Mutating a nanobody against a Thermotogae glyoxalase-family protein

The target was a glyoxalase/fosfomycin resistance/dioxygenase domain-containing protein from Thermotogae.

Target sequence: MEIQVATISVSSLERARVFYEEILGFEPDIFYEQTNWQSYKLDGTAGFGIIETPGLKRNRNSDILNFRITGVEELWNRIKDTVEIDTPLETTPYGILKFVIRDPDGFRIGFVEKIEA

Starting nanobody, numbered sequentially rather than by an antibody scheme: QVKLEESGGGLVQAGGSLRLSCAASGSTFGTVFMGWFRQAPGKEREFVADIFVAAGITYYADSVKGRFTIYRDNYKNTVYLQMNSLKPEDTAVYYCNAVDQLRSRIYWGQGTQVTVSS

Modelled complex:
């Protein structure tokens, strides 16, 4: 069983593209104008996408997507002053370096890296 | 690769109905949207309808809302376009498409002719 693509709703595609592409550095893949859907290429076969949903209310729940990356601390230092922080950069007892932010609509985005600590 | 095969086109009188079919074959795991576009002679290809495959959410051009219905048969990997209350303006070659996230491509069928006589 594999995830094909995880798609989340956004209130403004233009604003979300700035967030995911320019601030977070996600690599754009397909823009499907007919449905206002933008996909982003991840490593491997799974994808991530955003779709414009008119009337979307700010997300207040605990739903999250966690992205495993290399260079979590580098990303944190680059973006920490420009994004809404949910959970600041921390190291877990099991050697995981992680932080959690919220996108412009309040959806939680986590970044994690396995390290020796 | 995804391969798309349209069928169900033909000649019909105004006010009539047709059902188009688009059978997808090959490696279809990456398909996110399937839909229909059409092209009349001397015009640009235009959007007709789309389906978000996983969620079943449908999208329609304003010119066909209330007359056309897109739906999918997951068992046959086939998308249908039910076209009711057909008008001469609906005369076009109808193309099926599939948006494939895995391959970063949009695939197109060969097209099927729909002709609506007055």
């Amino acid at each position: 069983m594999e995830i094909q693509v995880a798609t989340i709703s956004v209130s403004s595609l233009e604003r979300a593209r700035v967030f995911y592409e320019e601030i977070l550095g996600f690599e754009p893949d397909i823009f499907y104008e007919q449905t206002n859907w933008q996909s982003y290429k991840l490593d491997g076969t799974a994808g991530f996408g955003i779709i414009e949903t008119p009337g979307l209310k700010r997300n207040r729940n605990s739903d999250i997507l966690n992205f495993r990356i290399t260079g979590v601390e580098e990303l944190w230092n680059r973006i920490k002053d420009t994004v809404e922080i949910d959970t600041p950069l921390e190291t877990t007892p099991y050697g995981i370096l992680k932080f959690v932010i919220r996108d412009p609509d309040g959806f939680r985005i986590g970044f994690v890296e396995k390290i020796e600590a | 690769q995804v391969k798309l095969e349209e069928s169900g086109g033909g000649l019909v009188q105004a006010g009539g109905s047709l059902r188009l079919s688009c059978a997808a074959s090959g490696s279809t795991f990456g398909t996110v949207f399937m839909g229909w576009f059409r092209q009349a002679p001397g015009k640009e290809r235009e959007f007709v309808a789309d389906i978000f495959v996983a969620a079943g959410i449908t999208y329609y051009a304003d010119s066909v809302k209330g007359r056309f219905t897109i739906y999918r048969d997951n068992y046959k990997n086939t998308v249908y376009l039910q076209m009711n209350s057909l008008k001469p303006e609906d005369t076009a070659v109808y193309y099926c498409n599939a948006v494939d996230q895995l391959r970063s491509r949009i695939y197109w069928g060969q097209g099927t002719q729909v002709t609506v006589s007055s």

All structures and binding changes here are a model's predictions for each mutant, and none was measured.

The first mutant carried D50T, in CDR2. The nanobody's Asp50 had packed against Tyr32, on a strand of the target, and formed a hydrogen bond with it. With D50T, predicted binding went up. Thr50 kept the packing but not the hydrogen bond. A carboxylate is costly to shield from water, so a small, neutral side chain probably sat more comfortably beside the aromatic ring. This mutant became the incumbent, the design to build on and compare against.

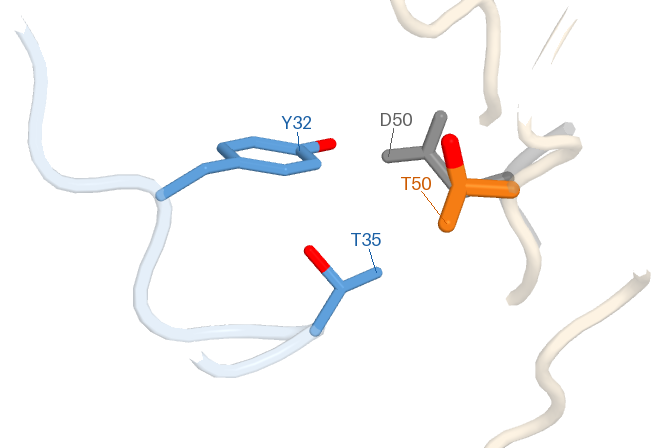
D50T beside target Tyr32 and Thr35, with the old side chain in gray, the new one in orange and target residues in blue. Here and below, any dashes link polar atoms that lie close in one sampled model; the text goes by what most predictions agree on, which may be fewer bonds.

Next came V32M in CDR1, where the nanobody's Val32 had rested against target Trp37. In the V32M mutant, predicted recognition of the target was poorer. Met32 still touched Trp37 and also reached target Val5, while the neighboring Phe33 picked up target Ile51. The added contacts did not explain the loss, although a long, flexible side chain does give up more freedom on binding than a compact valine. The incumbent stayed.

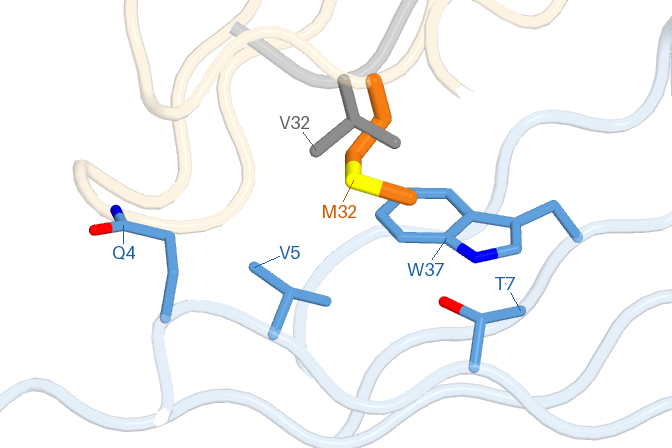
V32M with target Gln4, Val5, Thr7 and Trp37.

The third mutant combined F29L, G30K and F33W in CDR1 with V99I in CDR3. Phe29 had made a backbone hydrogen bond to target Gln4, which Gly30 only grazed. Phe33 had packed against target Tyr32, Thr35 and Trp37, and Val99 against target Ile30 and Tyr32. This mutant was predicted to be a much weaker binder than the incumbent. Leu29 had no stable contact, Lys30 lay against Gln4, Trp33 added target Ile51, and Ile99 kept the same partners. The nanobody's Val32 gained target Val5 and Thr50 hydrogen-bonded to Tyr32, but Phe52 left target Thr7 and Ser104 lost a hydrogen bond to target Lys41. The bulkier residues may have nudged the nanobody out of register, though no single mutation could be blamed. All were discarded.

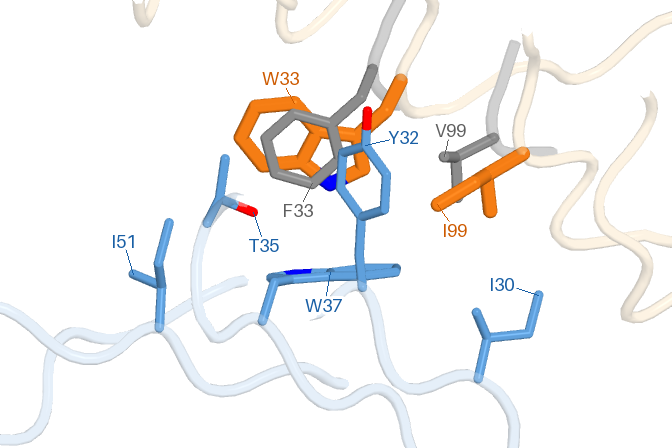
F33W and V99I with target Ile30, Tyr32, Thr35, Trp37 and Ile51.

T31R in CDR1 was then paired with S104T in CDR3. Thr31 had only brushed target Gln4, while Ser104 had hydrogen-bonded to target Asp29 and Lys41. Once both mutations were in the sequence, predicted affinity was far lower. The model could not place the nanobody reliably, so there were no new contacts to read. The large, charged arginine may have fitted poorly, or threonine's extra methyl group may have turned the hydroxyl away from its charged partners. Neither was kept.

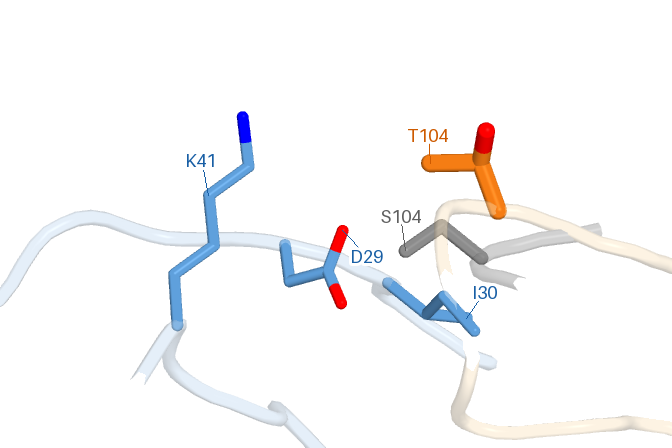
S104T with target Asp29, Ile30 and Lys41.

The next mutant carried T31I, T50D, V99L and Q101M. In the incumbent, Thr31 grazed target Gln4, Thr50 packed on target Tyr32, Val99 lay against target Ile30 and Tyr32, and CDR3's Gln101 against target Val5 and Trp37. The predicted verdict was a large loss. No dependable complex emerged. T50D undid the earlier gain and plausibly contributed, but the effects of the three hydrophobic replacements could not be separated from it. The incumbent was unchanged.

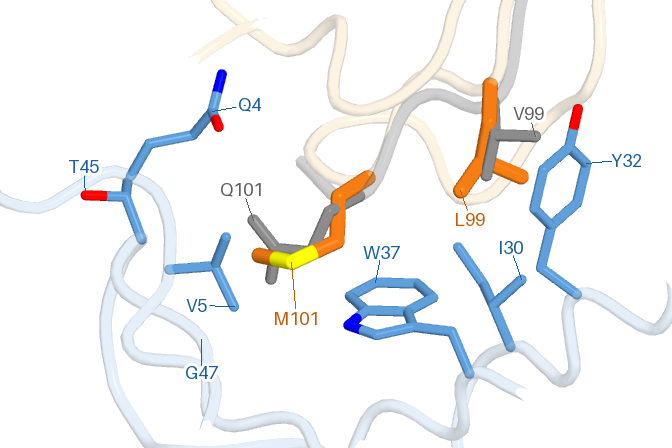
Q101M and V99L with target Gln4, Val5, Ile30, Tyr32, Trp37, Thr45 and Gly47.

Another mutant joined F29S, T50D, I57T and Q101L. These altered the residue whose backbone bonded to target Gln4, the threonine on target Tyr32, a CDR2 isoleucine with no stable contact, and the glutamine on target Val5 and Trp37. Its affinity appeared, by prediction, to be far below the incumbent's. Again the binding mode was unresolved. Like the previous mutant, it restored Asp50 and put a nonpolar residue at 101, which made both changes suspect without proving anything about either. It was set aside.

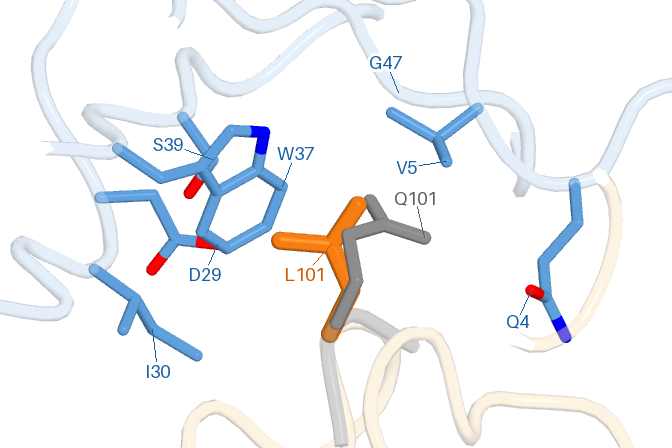
Q101L with target Gln4, Val5, Asp29, Ile30, Trp37, Ser39 and Gly47.

G30T and V32P in CDR1 were then tested with S104G and I106K in CDR3. Gly30 had lightly touched target Gln4, and Val32 had packed on target Trp37. Ser104 had bonded to target Asp29 and Lys41, and Ile106 had skimmed target Tyr32. Predicted binding went down sharply. Thr30 packed on Gln4, Pro32 stayed on Trp37, Lys106 bonded to the backbone of target Phe31, and Thr50 bonded to Tyr32. However, Gly104, lacking a hydroxyl, only brushed target Asp29 and Ile30, and Phe29 lost its backbone bond to Gln4. Losing polar anchors in both loops probably outweighed the additions. None of these mutations was carried forward.

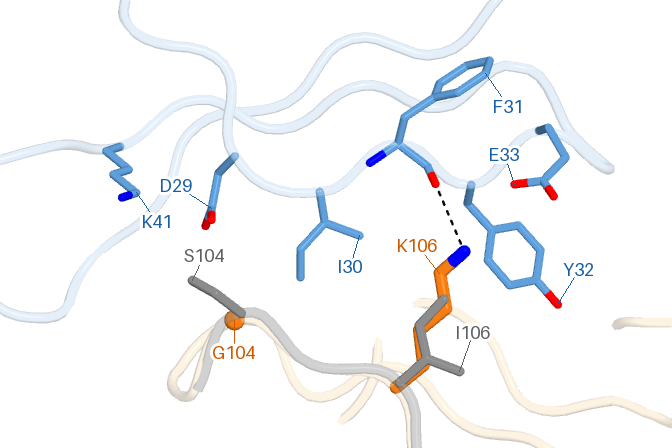
S104G and I106K with target Asp29, Ile30, Phe31, Tyr32, Glu33 and Lys41.

I106M was tried alone, replacing the CDR3 isoleucine that made glancing contact with target Tyr32. In this mutant, predicted recognition of the target was essentially intact. Met106 packed more fully on the tyrosine, with no evident benefit. The position seemed to accept either hydrophobic side chain, and Ile106 was retained.

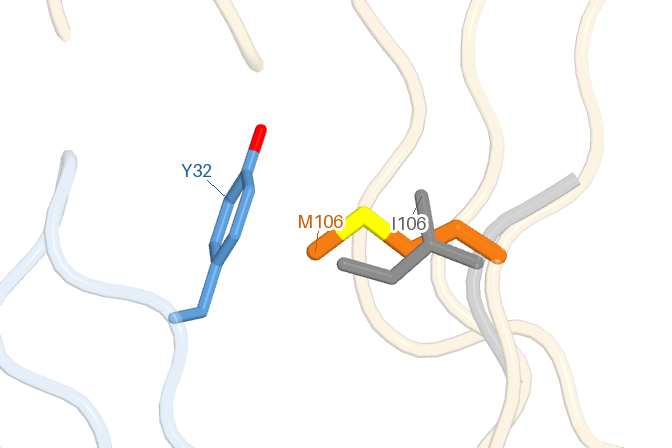
I106M beside target Tyr32.

The single mutation T31A shortened the CDR1 threonine that grazed target Gln4. The mutant was about the same as the incumbent in predicted binding. Ala31 touched Gln4 just as lightly, suggesting that the threonine's hydroxyl and methyl groups did little in this background. The incumbent stayed.

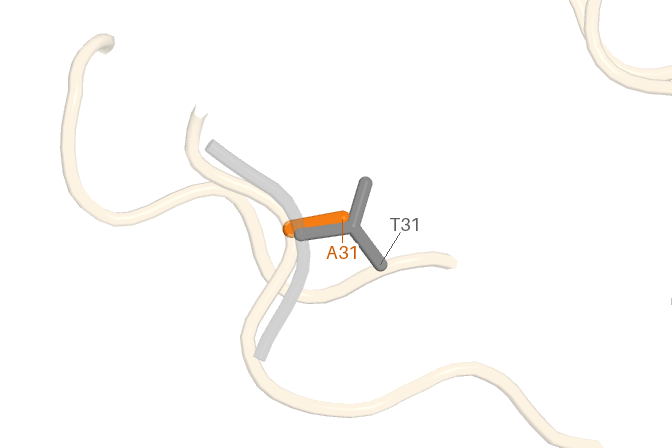
T31A, with no target residue close enough to be drawn.

F29S in CDR1 was then combined with L102F in CDR3. Phe29 had bonded through its backbone to target Gln4, and Leu102 had packed on Thr45, in a target loop. With these mutations in the sequence, predicted affinity was higher. Ser29 preserved the backbone bond, which needs no aromatic ring, and Phe102 spread across target Glu2, Gln4 and Thr45. The nanobody's Val32 gained target Val5, and Gln101 formed hydrogen bonds with target Asp29 and Ser39. The broad phenyl ring may have covered the target's loops better and helped settle CDR3, although neither mutation was tested alone. The double mutant became the incumbent.

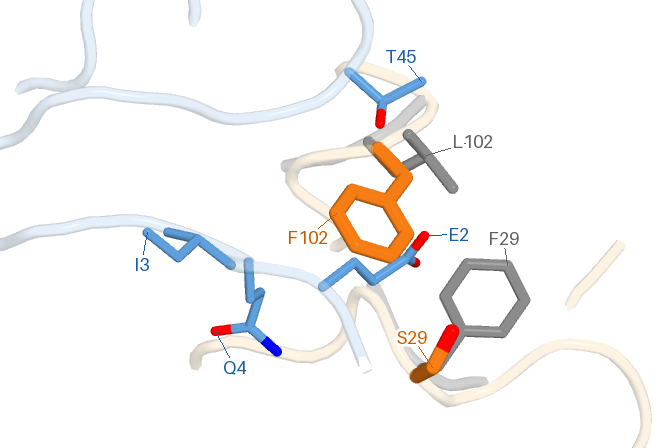
L102F and F29S with target Glu2, Ile3, Gln4 and Thr45.

The following mutant carried T50M and V99K. Both old residues had packed on target Tyr32, and Val99 also on target Ile30. The model's verdict was a large loss. It gave no trustworthy binding geometry. A lysine charge would be expected to suit this nonpolar patch poorly, and methionine may have been too long for position 50, but their effects were not separable. Both were dropped.

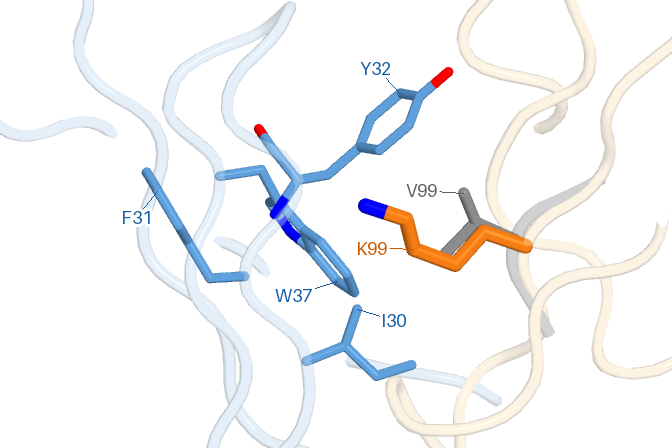
V99K with target Ile30, Phe31, Tyr32 and Trp37, the mutant being overlaid on the incumbent's pose.

T31A was next paired with I57T. In the current incumbent, Thr31 made a backbone hydrogen bond to target Gln4, while Ile57 had no lasting contact. The mutant's computed affinity seemed lower than the incumbent's. Ala31 kept the backbone bond and Thr57 remained out of contact. Elsewhere, the nanobody's Asn97 lost its hydrogen bond to target Tyr32, and Phe102 came away from target Glu2 and Gln4. The effect therefore looked indirect, perhaps a small shift in how the loops sat. The pair was not kept.

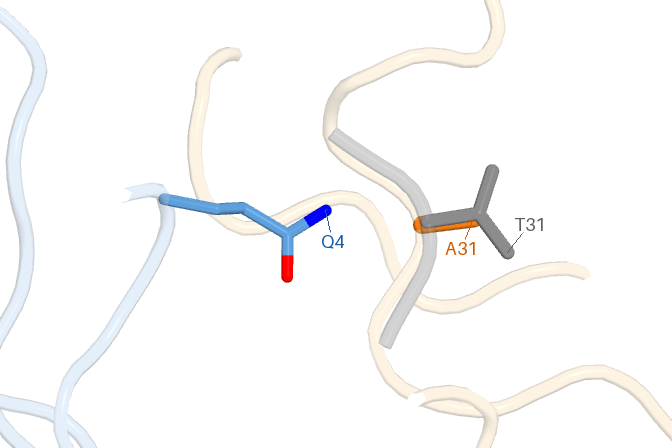
T31A near target Gln4.

T31A was then made alone in the same incumbent, again replacing the residue whose backbone bonded to target Gln4. Predicted binding went down. Ala31 now only brushed Gln4. Gln101 gained target Trp37, but the nanobody's Val32 lost target Val5, and Phe102 again left Glu2 and Gln4. I57T was thus not needed to produce a loss. A mutation that had been neutral before F29S and L102F was unfavorable after them, possibly because Thr31 helped support the new arrangement around Gln4. The incumbent stayed.

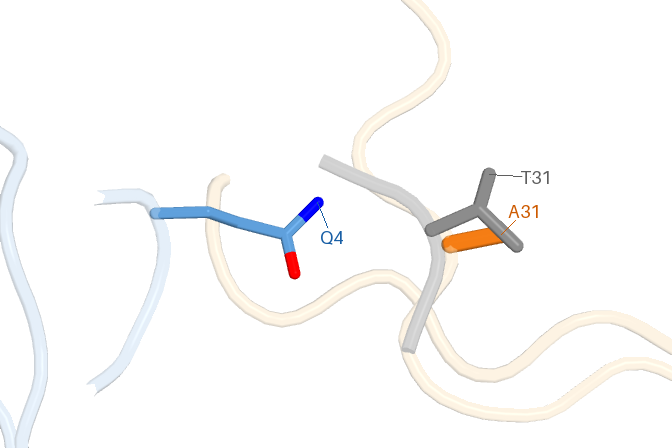
T31A as a single mutation, near target Gln4.

The next mutant had F33L in CDR1 and Y59I in CDR2. Phe33 had packed against target Tyr32, Thr35 and Trp37, and Tyr59 against the same Thr35. Modelled recognition of the target was far poorer. The nanobody could not be docked with confidence. Both replacements were hydrophobic, so the result suggested that the flat shape or reach of at least one ring mattered. Both aromatic residues were retained.

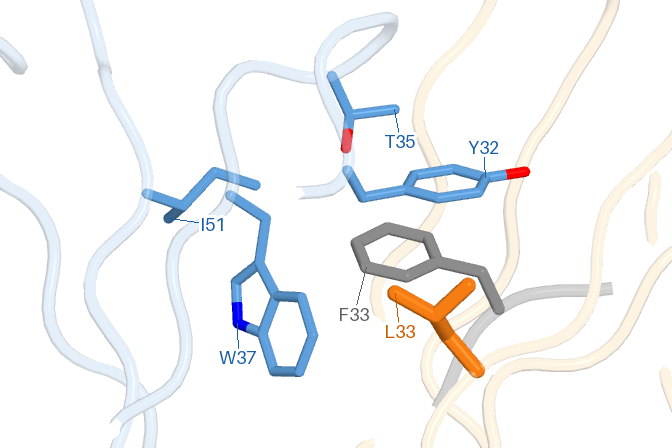
F33L with target Tyr32, Thr35, Trp37 and Ile51.

G30D, V32N, F33Q and Y59Q were then introduced together. Gly30 had grazed target Gln4, and Val32 had packed on target Val5 and Trp37. Phe33 and Tyr59 had covered target Thr35, with Phe33 also meeting target Tyr32 and Trp37. This mutant was predicted to bind far more weakly than the incumbent. No reliable pose was found. Polar side chains are well solvated in water and probably made poor substitutes against this largely nonpolar surface, though individual contributions were unknown. The mutant was discarded.

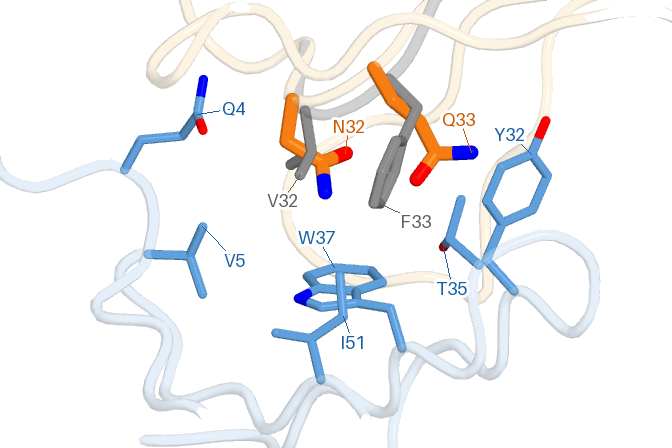
F33Q and V32N with target Gln4, Val5, Tyr32, Thr35, Trp37 and Ile51, overlaid on the incumbent's pose.

T50D was then combined with Q101A. Thr50 had packed on target Tyr32, while Gln101 had bonded to target Asp29 and Ser39 and lain against target Gly47. With both in place, predicted affinity was lower. Asp50 regained its hydrogen bond to Tyr32 and packed on it and on target Thr35. Ala101 made only faint contact with target Val5, Asp29, Ile30 and Trp37. The nanobody's Val32 also lost Val5, and Phe102 lost target Glu2. Alanine could not replace the amide's hydrogen bonds, but Asp50 had already been disfavored alone, so either mutation could have accounted for the drop. Neither was kept.

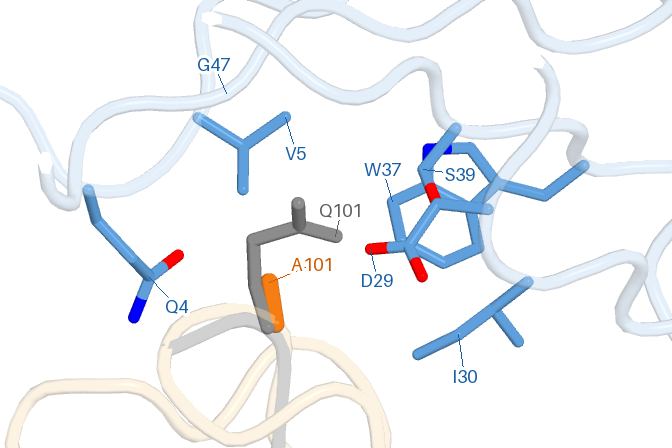
Q101A with target Gln4, Val5, Asp29, Ile30, Trp37, Ser39 and Gly47.

Another mutant carried T31A and M34R in CDR1, V53L in CDR2 and R103S in CDR3. Thr31 had made its backbone bond to target Gln4, whereas Met34, Val53 and Arg103 had no persistent contact with the target. The predicted verdict was a gain. Ala31 held the backbone bond, and Arg34, Leu53 and Ser103 stayed out of contact. Gln101 gained packing on Gln4, while Phe102 lost target Glu2. These contacts did not explain the improvement. Since T31A alone had been unfavorable in this incumbent, one or more of its companions presumably compensated, perhaps by altering loop shape. All four mutations were carried forward.

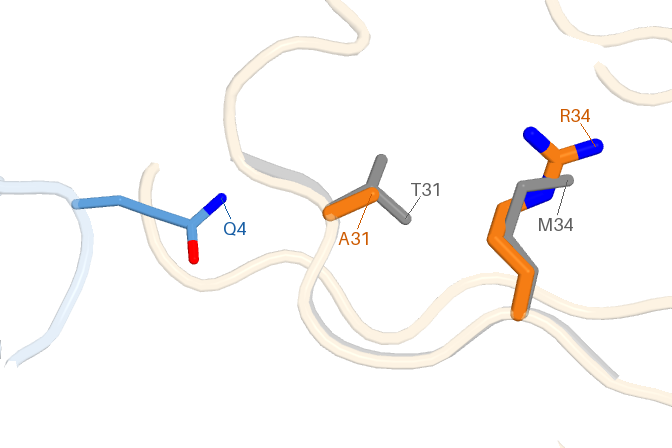
T31A and M34R, with target Gln4.

That mutant was the best design overall. It differed from the start by F29S, T31A, M34R, D50T, V53L, L102F and R103S, and it was predicted to bind far better, with a confidently modelled interface.

Final nanobody: QVKLEESGGGLVQAGGSLRLSCAASGSTSGAVFRGWFRQAPGKEREFVATIFLAAGITYYADSVKGRFTIYRDNYKNTVYLQMNSLKPEDTAVYYCNAVDQFSSRIYWGQGTQVTVSS

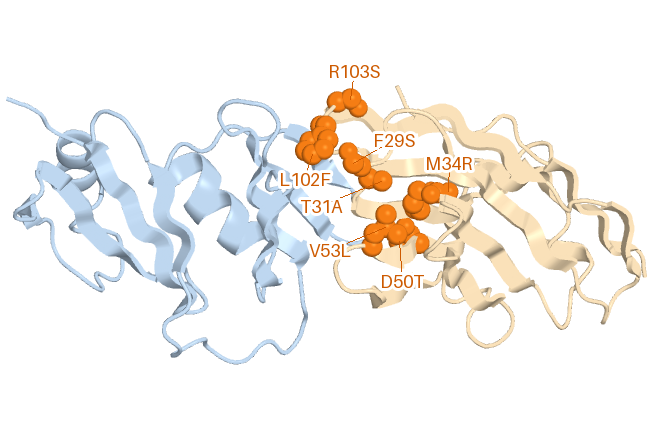
The whole final complex, with the target in pale blue, the nanobody in pale orange and side chains that differ from the start as orange spheres.

The predictions favored a binder that covered the target's strand residues Ile30, Tyr32 and Trp37, and nearby Thr35, with well-fitted aromatic and compact hydrophobic side chains. The nanobody's Phe33 and Tyr59 supplied rings, and Val32, Val99 and Ile106 supplied aliphatic packing. Around them, Phe52 met target Thr7 and Ile51, and framework Phe37 and Phe47 met target Gln34. At binder position 50, small, neutral threonine was preferred to aspartate, even though it was not a steady contact in the final complex.

The polar contacts favored were backbone hydrogen bonds from binder positions 29 to 31 to target Gln4, for which small residues sufficed, along with side-chain bonds from Asn97 to target Tyr32, Gln101 to target Ser39, and Ser104 to target Asp29 and Lys41. A phenylalanine at binder position 102, lying over target Gln4 and Thr45, was favored in company with Ser29.

The predictions disfavored lengthening binder Val32 to methionine. They also went against mutants that removed the rings at 33 and 59, put charge at 50 or 99, or replaced Gln101 or Ser104, though most of that evidence came from combined mutations. Extra contacts did not by themselves improve predicted binding, and a mutation's effect could change with the rest of the sequence.